# Side-chain changes in a minibinder against a SnoaL-like domain-containing protein

Target, a SnoaL-like domain-containing protein: MDDLTLPAAIAAFITATNAADSDQFVAQFTPDAVLDDWGTTYNGPTEIAKWNQTDNIGKQSHFELEDFTQDNAMTWTVQLNVTGNGFNGTSPFRMTIKDDLLVRVEILPD

Starting minibinder: KKKRYKVLEMIDIKINGINIPLIFNPEYYYEDEDEDEDEDEDEYDYYLQIVVINKNGKPLSFVLEMKKSVAEKLIEEIKKELQ

Backbone model:
């Protein structure tokens, strides 16, 4: 019986967004991390922080975690219900972990 | 076939500026099958993950296994306290 839990960096990604804590949000990414929002990429923590300010916390996004799957040893797909002043709806977020931090976040169409 | 971990609830607690997410989820099931096929009705299908996130960046995670009825009561009591 497998007790698979969500990687802590993914939980922190969700919680930092919900708490509007931008510093904690950015802290979950590796220096070489990439965030891909429907094909638009943000490379490294500085660009990811700007995406966070314009499209995520800056839009008062709130995430409700519905479920998750582990796609492979490093990758999880997380179903998030997003509300706020920007995007609203449920989207799969595919997240890749390296050294206990986020090296890639892909926001996918449902 | 993927294993899917259904999340019952995620509750954020903030204590003195520190975020502590509580994640309640059942065990996995396969997407293509009924979730009750196992028939074990085991009340130990739930667990609580406690994540402590501090300003120095590295989160800590603790896991407690509990009965379904205990998890549901705990969620209810926590939500009442947070109102």

All structures and binding outcomes described here were predicted computationally, not measured.

## Trial 1. Binder position 47

Changing tyrosine 47 to lysine, in the binder's fourth strand, left predicted affinity about the same. The ring had packed against the target's Leu4 and Thr5, whereas lysine formed a salt bridge with its Asp3. The two interactions may have been of similar value, and the starting design remained the current lead.

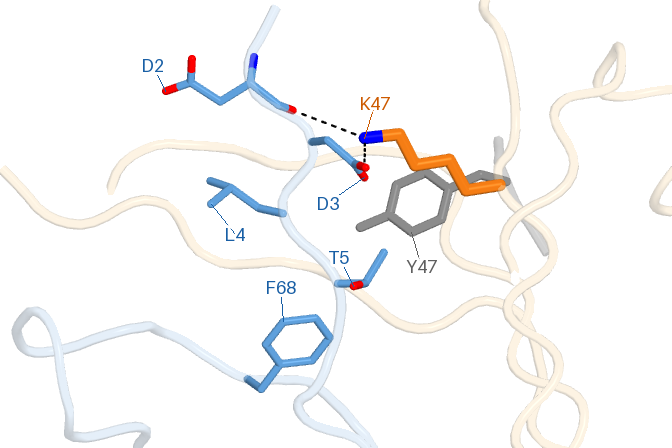
Tyrosine 47 to lysine near target Asp3, Leu4 and Thr5, with the old side chain gray, the new one orange and target residues blue. In every panel, a dashed line is a polar contact in that particular model; the text goes by what most predictions agree on, which may be fewer bonds.

## Trial 2. Binder positions 25 and 59

Asparagine 25 to glutamate and proline 59 to lysine together raised predicted affinity sharply. In the third strand, Glu25 packed against the target's Phe68, which asparagine had only grazed. In the fifth, proline had contacted only target Ala8. Lysine also lay against Ala9 and Gln28, hydrogen bonded to Gln28 and the Asp100 backbone, and formed a salt bridge with Asp100.

A long carbon chain ending in a positive charge suits small nonpolar residues bordered by an acid, although credit could not be divided between the changes. Both entered the current lead.

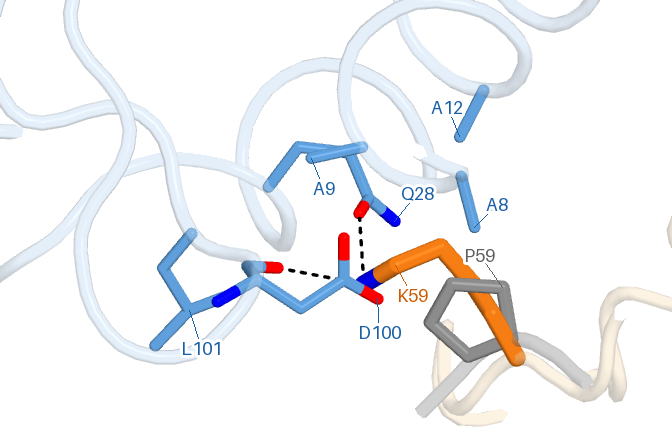
Proline 59 to lysine among target Ala8, Ala9, Gln28 and Asp100.

## Trial 3. Binder positions 3 and 53

With lysine 3 changed to asparagine and isoleucine 53 to histidine, the design was expected to be a far weaker binder and was discarded. No reliable bound arrangement emerged. In the lead, first-strand Lys3 made a backbone hydrogen bond to the target's Thr69, and fourth-strand Ile53 rested on its Ala12 and Gln24. A polar ring may have fitted the latter site poorly.

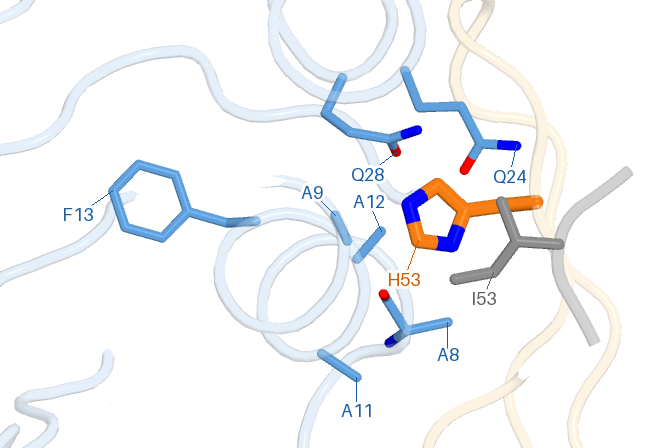
Isoleucine 53 to histidine, overlaid on the lead's pose near target Ala12 and Gln24.

## Trial 4. Binder positions 27 and 59

Glutamate 27 to aspartate, with lysine 59 to proline, was predicted to diminish binding, so neither was kept. The shorter loop residue no longer placed its negative charge near the target's Asp3. Proline packed against target Ala8, Ala9, Gln28 and Leu101, but could not reproduce lysine's hydrogen bonds or salt bridge. Their loss plausibly outweighed any relief from repulsion.

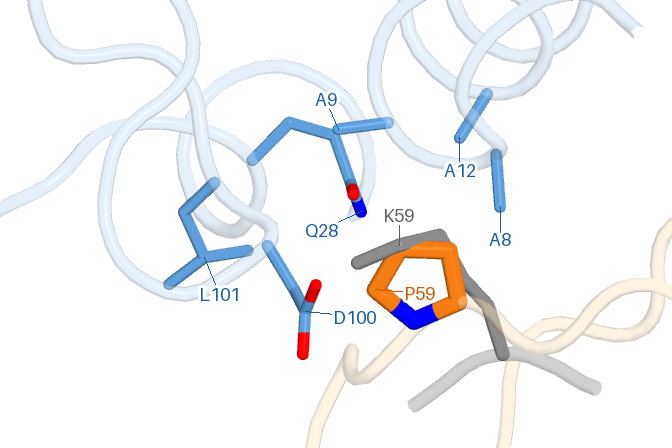
Lysine 59 to proline near target Ala8, Gln28, Asp100 and Leu101.

## Trial 5. Binder positions 4 and 27

Predicted affinity fell steeply when arginine 4 to glutamate accompanied glutamate 27 to aspartate. The complex could not be modelled with confidence, and the pair was dropped. First-strand Arg4 had formed a salt bridge with the target's Asp67, so the change would have set acid against acid. Because Asp27 had allowed a defined pose in trial 4, charge reversal was the likelier cause.

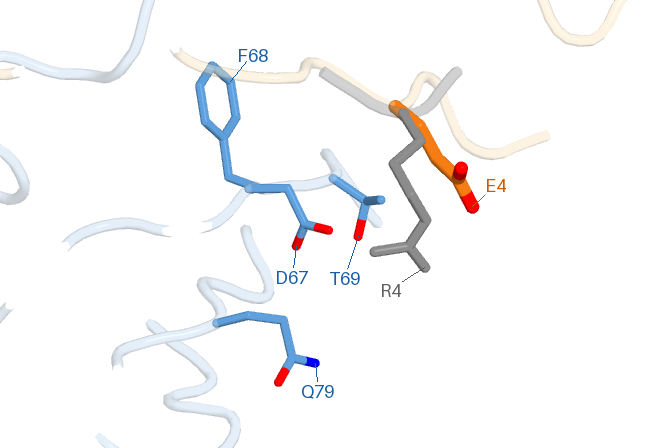
Arginine 4 to glutamate beside target Asp67 and Thr69.

## Trial 6. Binder positions 3 and 53

Lysine 3 to phenylalanine and isoleucine 53 to alanine scored far below the current lead in predicted binding and were rejected. The binder's placement was again uncertain. Alanine would have removed most of the side chain covering the target's Ala12 and Gln24. As in trial 3, however, the two positions changed together, leaving responsibility unresolved.

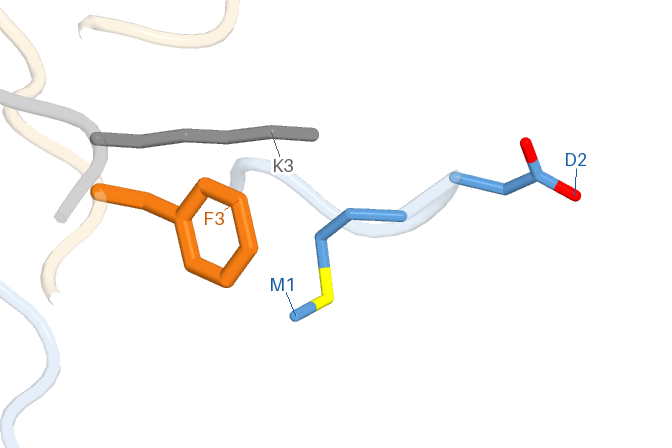
Lysine 3 to phenylalanine near target Met1 and Asp2.

## Trial 7. Binder positions 5 and 17

Changing tyrosine 5 to proline and glycine 17 to lysine gave a much weaker predicted binder, which was not retained. No dependable pose was found. First-strand Tyr5 had packed against the target's Leu4 and Phe68 and paired with the Phe68 backbone. Proline lacks an amide hydrogen and probably disrupted this strand pairing. Replacing Gly17, which only brushed target Gln24, may also have strained its loop.

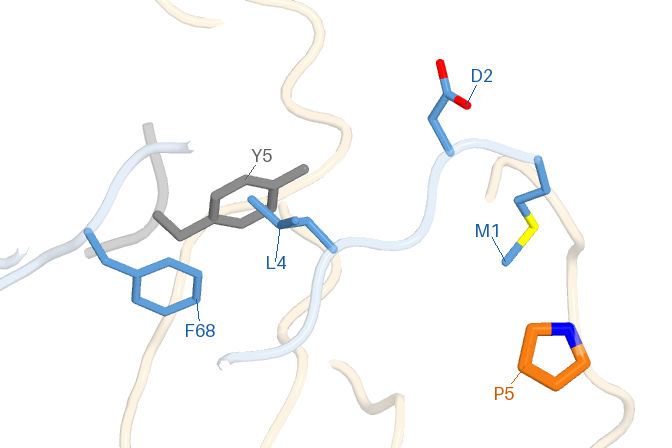
Tyrosine 5 to proline, overlaid on the lead's pose beside target Leu4 and Phe68.

## Trial 8. Binder positions 2 and 12

Lysine 2 to arginine and aspartate 12 to asparagine made little difference to predicted affinity and were not adopted. Arginine, near the binder's N terminus, preserved the salt bridge to the target's Asp71. Second-strand Asn12 lost aspartate's hydrogen bonds to target Thr15 and Asn18, suggesting that these were dispensable or offset by small gains elsewhere.

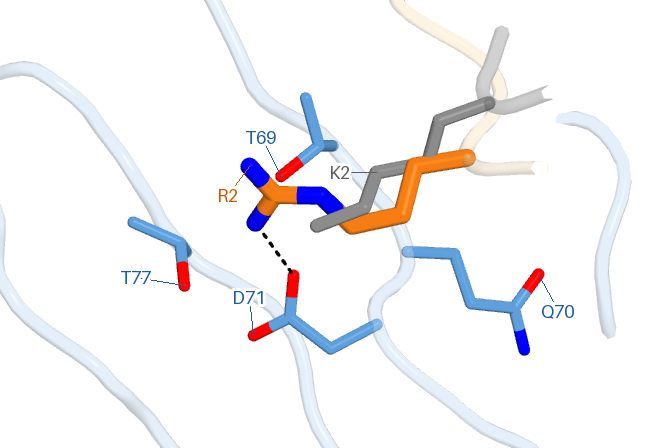
Lysine 2 to arginine near target Thr69 and Asp71.

## Trial 9. Binder positions 21 and 60

Proline 21 to alanine, with leucine 60 to glutamine, was predicted to boost binding, and both joined the current lead. Alanine packed against the target's Thr15 as proline had, while neither residue at fifth-strand position 60 contacted the target consistently. These contacts did not explain the gain. Removing proline may have relaxed the third strand, where the binder's Ile23 now reached target Leu6.

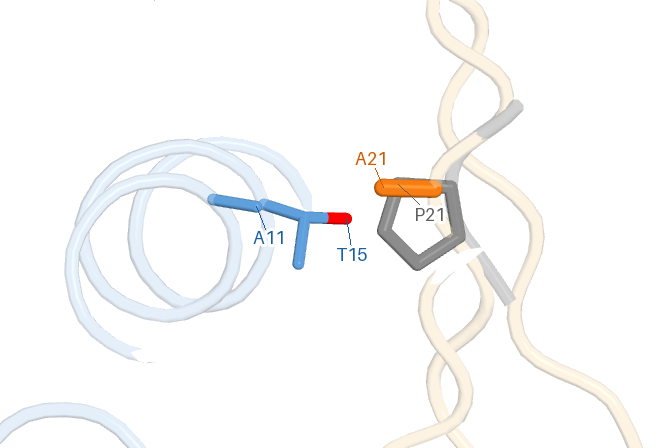
Proline 21 to alanine beside target Ala11 and Thr15.

## Trial 10. Binder positions 21 and 51

Alanine 21 to glycine and valine 51 to isoleucine lowered predicted affinity greatly, and the lead stood. Fourth-strand Ile51 kept valine's contacts with the target's Ala8 and Ala11, but glycine lost the packing on Thr15. The salt bridge from binder Lys14 to target Asp21 also disappeared, as did packing by binder Glu25 on Phe68. Glycine's flexibility may have loosened the sheet, though its effect was not isolated.

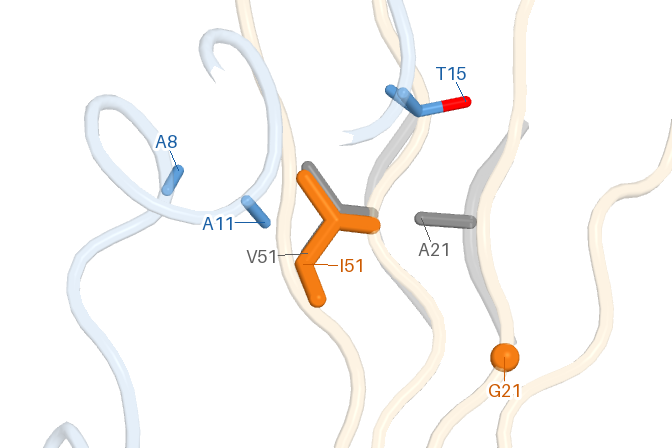
Valine 51 to isoleucine and alanine 21 to glycine, with target Ala8, Ala11 and Thr15.

## Trial 11. Binder position 54

Asparagine 54 to aspartate left predicted affinity essentially level and was not carried forward. Both fourth-strand residues only skimmed the target's Gln24, so the added charge apparently had little to attract or repel.

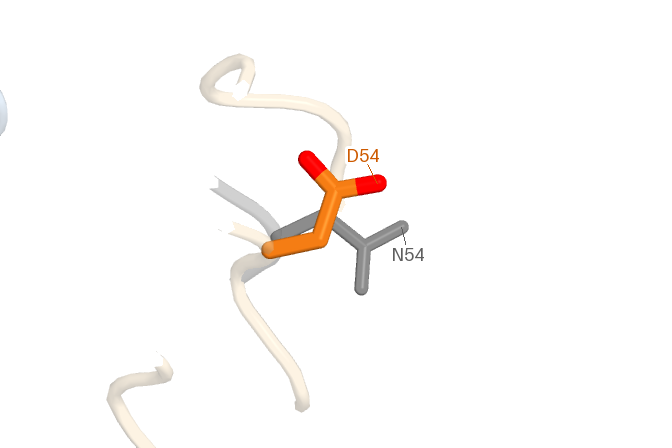
Asparagine 54 to aspartate, with no target residue near enough to be drawn.

## Trial 12. Binder position 25

Predicted affinity rose when glutamate 25 was changed to phenylalanine, and this design became the current lead. Glutamate had packed against the target's Phe68, while the ring contacted both Phe68 and Leu4. Replacing a charge with a hydrophobic group probably suited this nonpolar patch, even though binder Ile23 lost its contact with target Leu6.

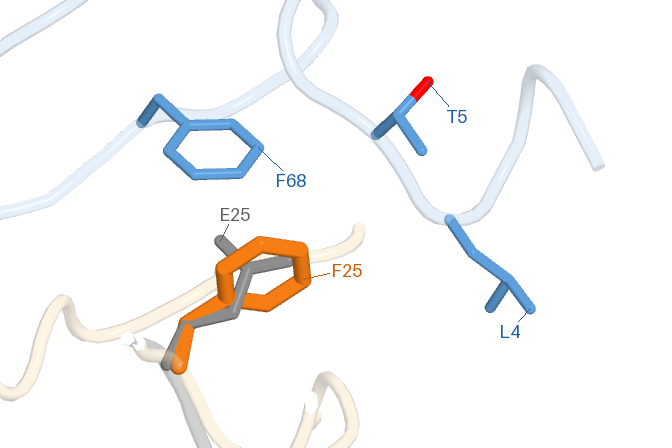
Glutamate 25 to phenylalanine beside target Leu4 and Phe68.

## Trial 13. Binder position 6

With lysine 6 changed to arginine, predicted binding held steady, as did the lead. The target's acidic Glu66 and Asp67 lay near this first-strand position, but neither basic side chain made more than glancing contact with them.

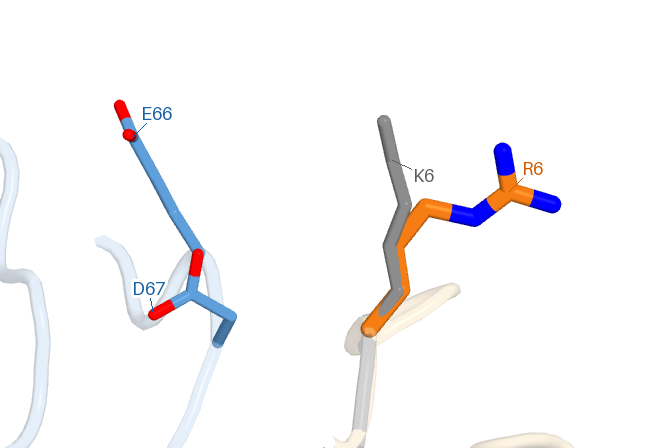
Lysine 6 to arginine near target Glu66 and Asp67.

## Trial 14. Binder position 63

Valine 63 to leucine scored alongside the current lead in predicted binding and was not kept. Both side chains packed from the fifth strand onto the target's Thr5, and the extra carbon found no new partner.

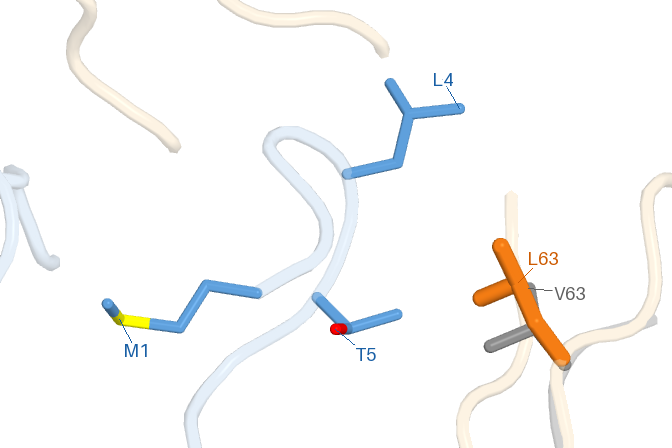
Valine 63 to leucine near target Leu4 and Thr5.

## Trial 15. Binder positions 6 and 10

Lysine 6 to arginine, combined with methionine 10 to tryptophan, was expected to give a weaker binder and was set aside. Arg6 again made little contact and had been neutral alone, which implicated tryptophan. Second-strand Met10 had packed against the target's Ile14 and Leu65, and the larger ring added Leu6 and Ala11. However, binder Ala21 lost contact with target Thr15, and binder Phe25 with target Phe68. The rigid bulk probably displaced useful packing nearby.

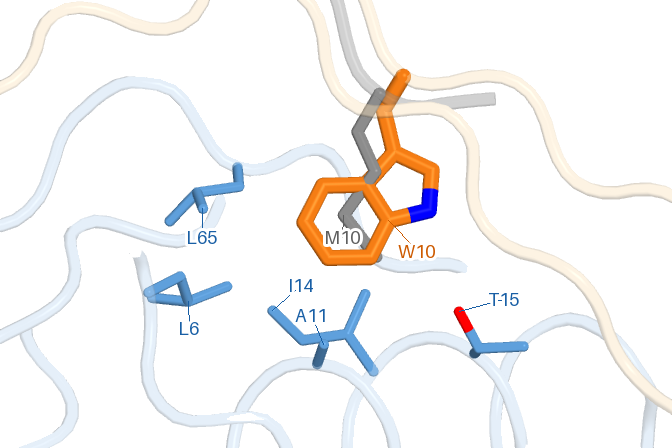
Methionine 10 to tryptophan among target Leu6, Ala11, Ile14 and Leu65.

## Trial 16. Binder position 25

Changing phenylalanine 25 to isoleucine had no appreciable effect on predicted affinity, and phenylalanine stayed. Isoleucine still packed against the target's Phe68 but not its Leu4. The gain in trial 12 therefore seemed to reflect hydrophobic character more than aromaticity or the Leu4 contact.

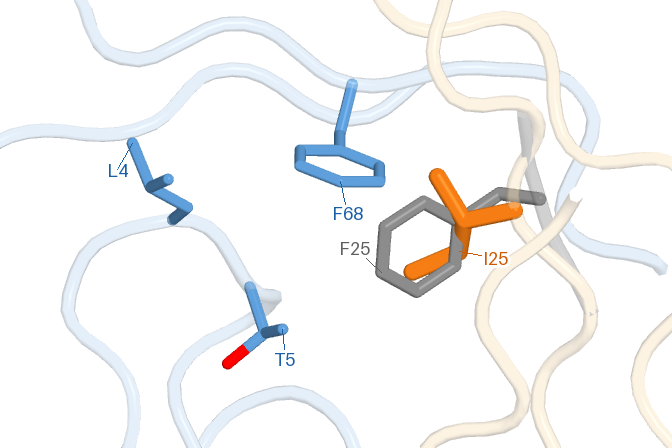
Phenylalanine 25 to isoleucine beside target Leu4 and Phe68.

## Trial 17. Binder positions 3 and 47

Lysine 3 to histidine and tyrosine 47 to serine gave comparable predicted binding and did not displace the lead. Histidine, like lysine, only grazed target residues 68 to 70, and serine gave up a marginal contact with target Leu4. This tolerance at position 3 suggested, without proving it, that losing Ile53 had driven the declines in trials 3 and 6.

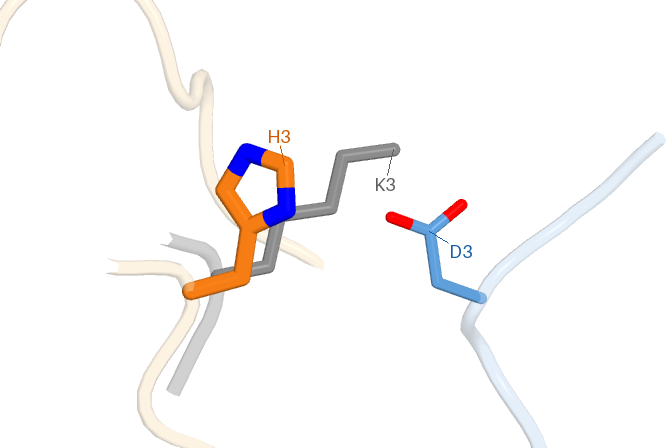
Lysine 3 to histidine near target Asp3.

## Trial 18. Binder positions 4 and 56

Predicted affinity was much the same after arginine 4 to lysine and asparagine 56 to valine, so neither was adopted. Lysine lost arginine's packing on the target's Thr69 but kept the salt bridge to Asp67, consistent with charge being the important property. Loop residue 56 stayed at the fringe of the interface near target Gln24.

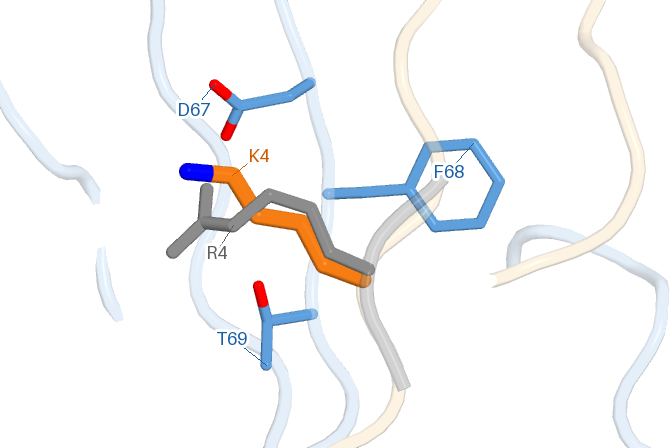
Arginine 4 to lysine beside target Asp67 and Thr69.

## Trial 19. Binder positions 51 and 56

Valine 51 to leucine and asparagine 56 to histidine left predicted affinity about unchanged and were not retained. Leucine added the target's Ala12 to the contacts with Ala8 and Ala11, while histidine made no lasting contact. Binder Asn54 and Lys55 lost backbone hydrogen bonds to target Gln24, perhaps cancelling the extra packing.

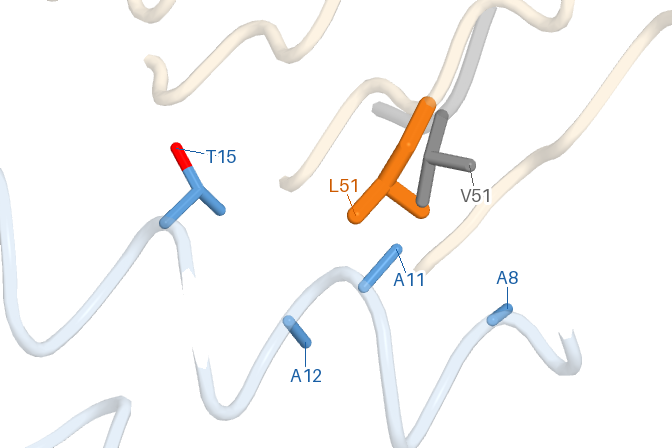
Valine 51 to leucine against target Ala8, Ala11 and Ala12.

## The final design and the target's preferences

The best design came from trial 12 and carried proline 21 to alanine, asparagine 25 to phenylalanine, proline 59 to lysine and leucine 60 to glutamine. Its interface was modelled with confidence, and it was predicted to bind far more strongly than the starting design.

Final sequence: KKKRYKVLEMIDIKINGINIALIFFPEYYYEDEDEDEDEDEDEYDYYLQIVVINKNGKKQSFVLEMKKSVAEKLIEEIKKELQ

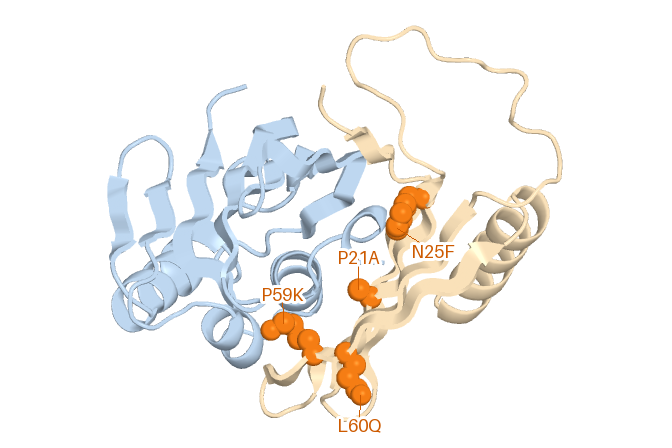
The final complex, with the target pale blue, the binder pale orange and side chains differing from the start as orange spheres.

The predictions favored a binder whose Tyr5 and Val7 paired with the target's backbone at Phe68 and Glu66. They also favored positive side chains facing the target's acids: lysine or arginine at binder positions 2 and 4 for Asp71 and Asp67, and lysine at 59 for Asp100.

Nonpolar packing supplied much of the rest. The favored binder residues were phenylalanine or isoleucine at 25 against target Phe68, methionine at 10 against Ile14 and Leu65, and alanine at 21 against Thr15. Valine or leucine at 51 and isoleucine at 53 covered the target's helical alanines. Binder positions 6, 47, 54, 56 and 63 tolerated the changes tried.

The predictions argued against tryptophan at binder position 10. Less certainly, because each came with a second change, they disfavored an acid at 4, proline at 5 or 59, glycine at 21, and histidine or alanine at 53.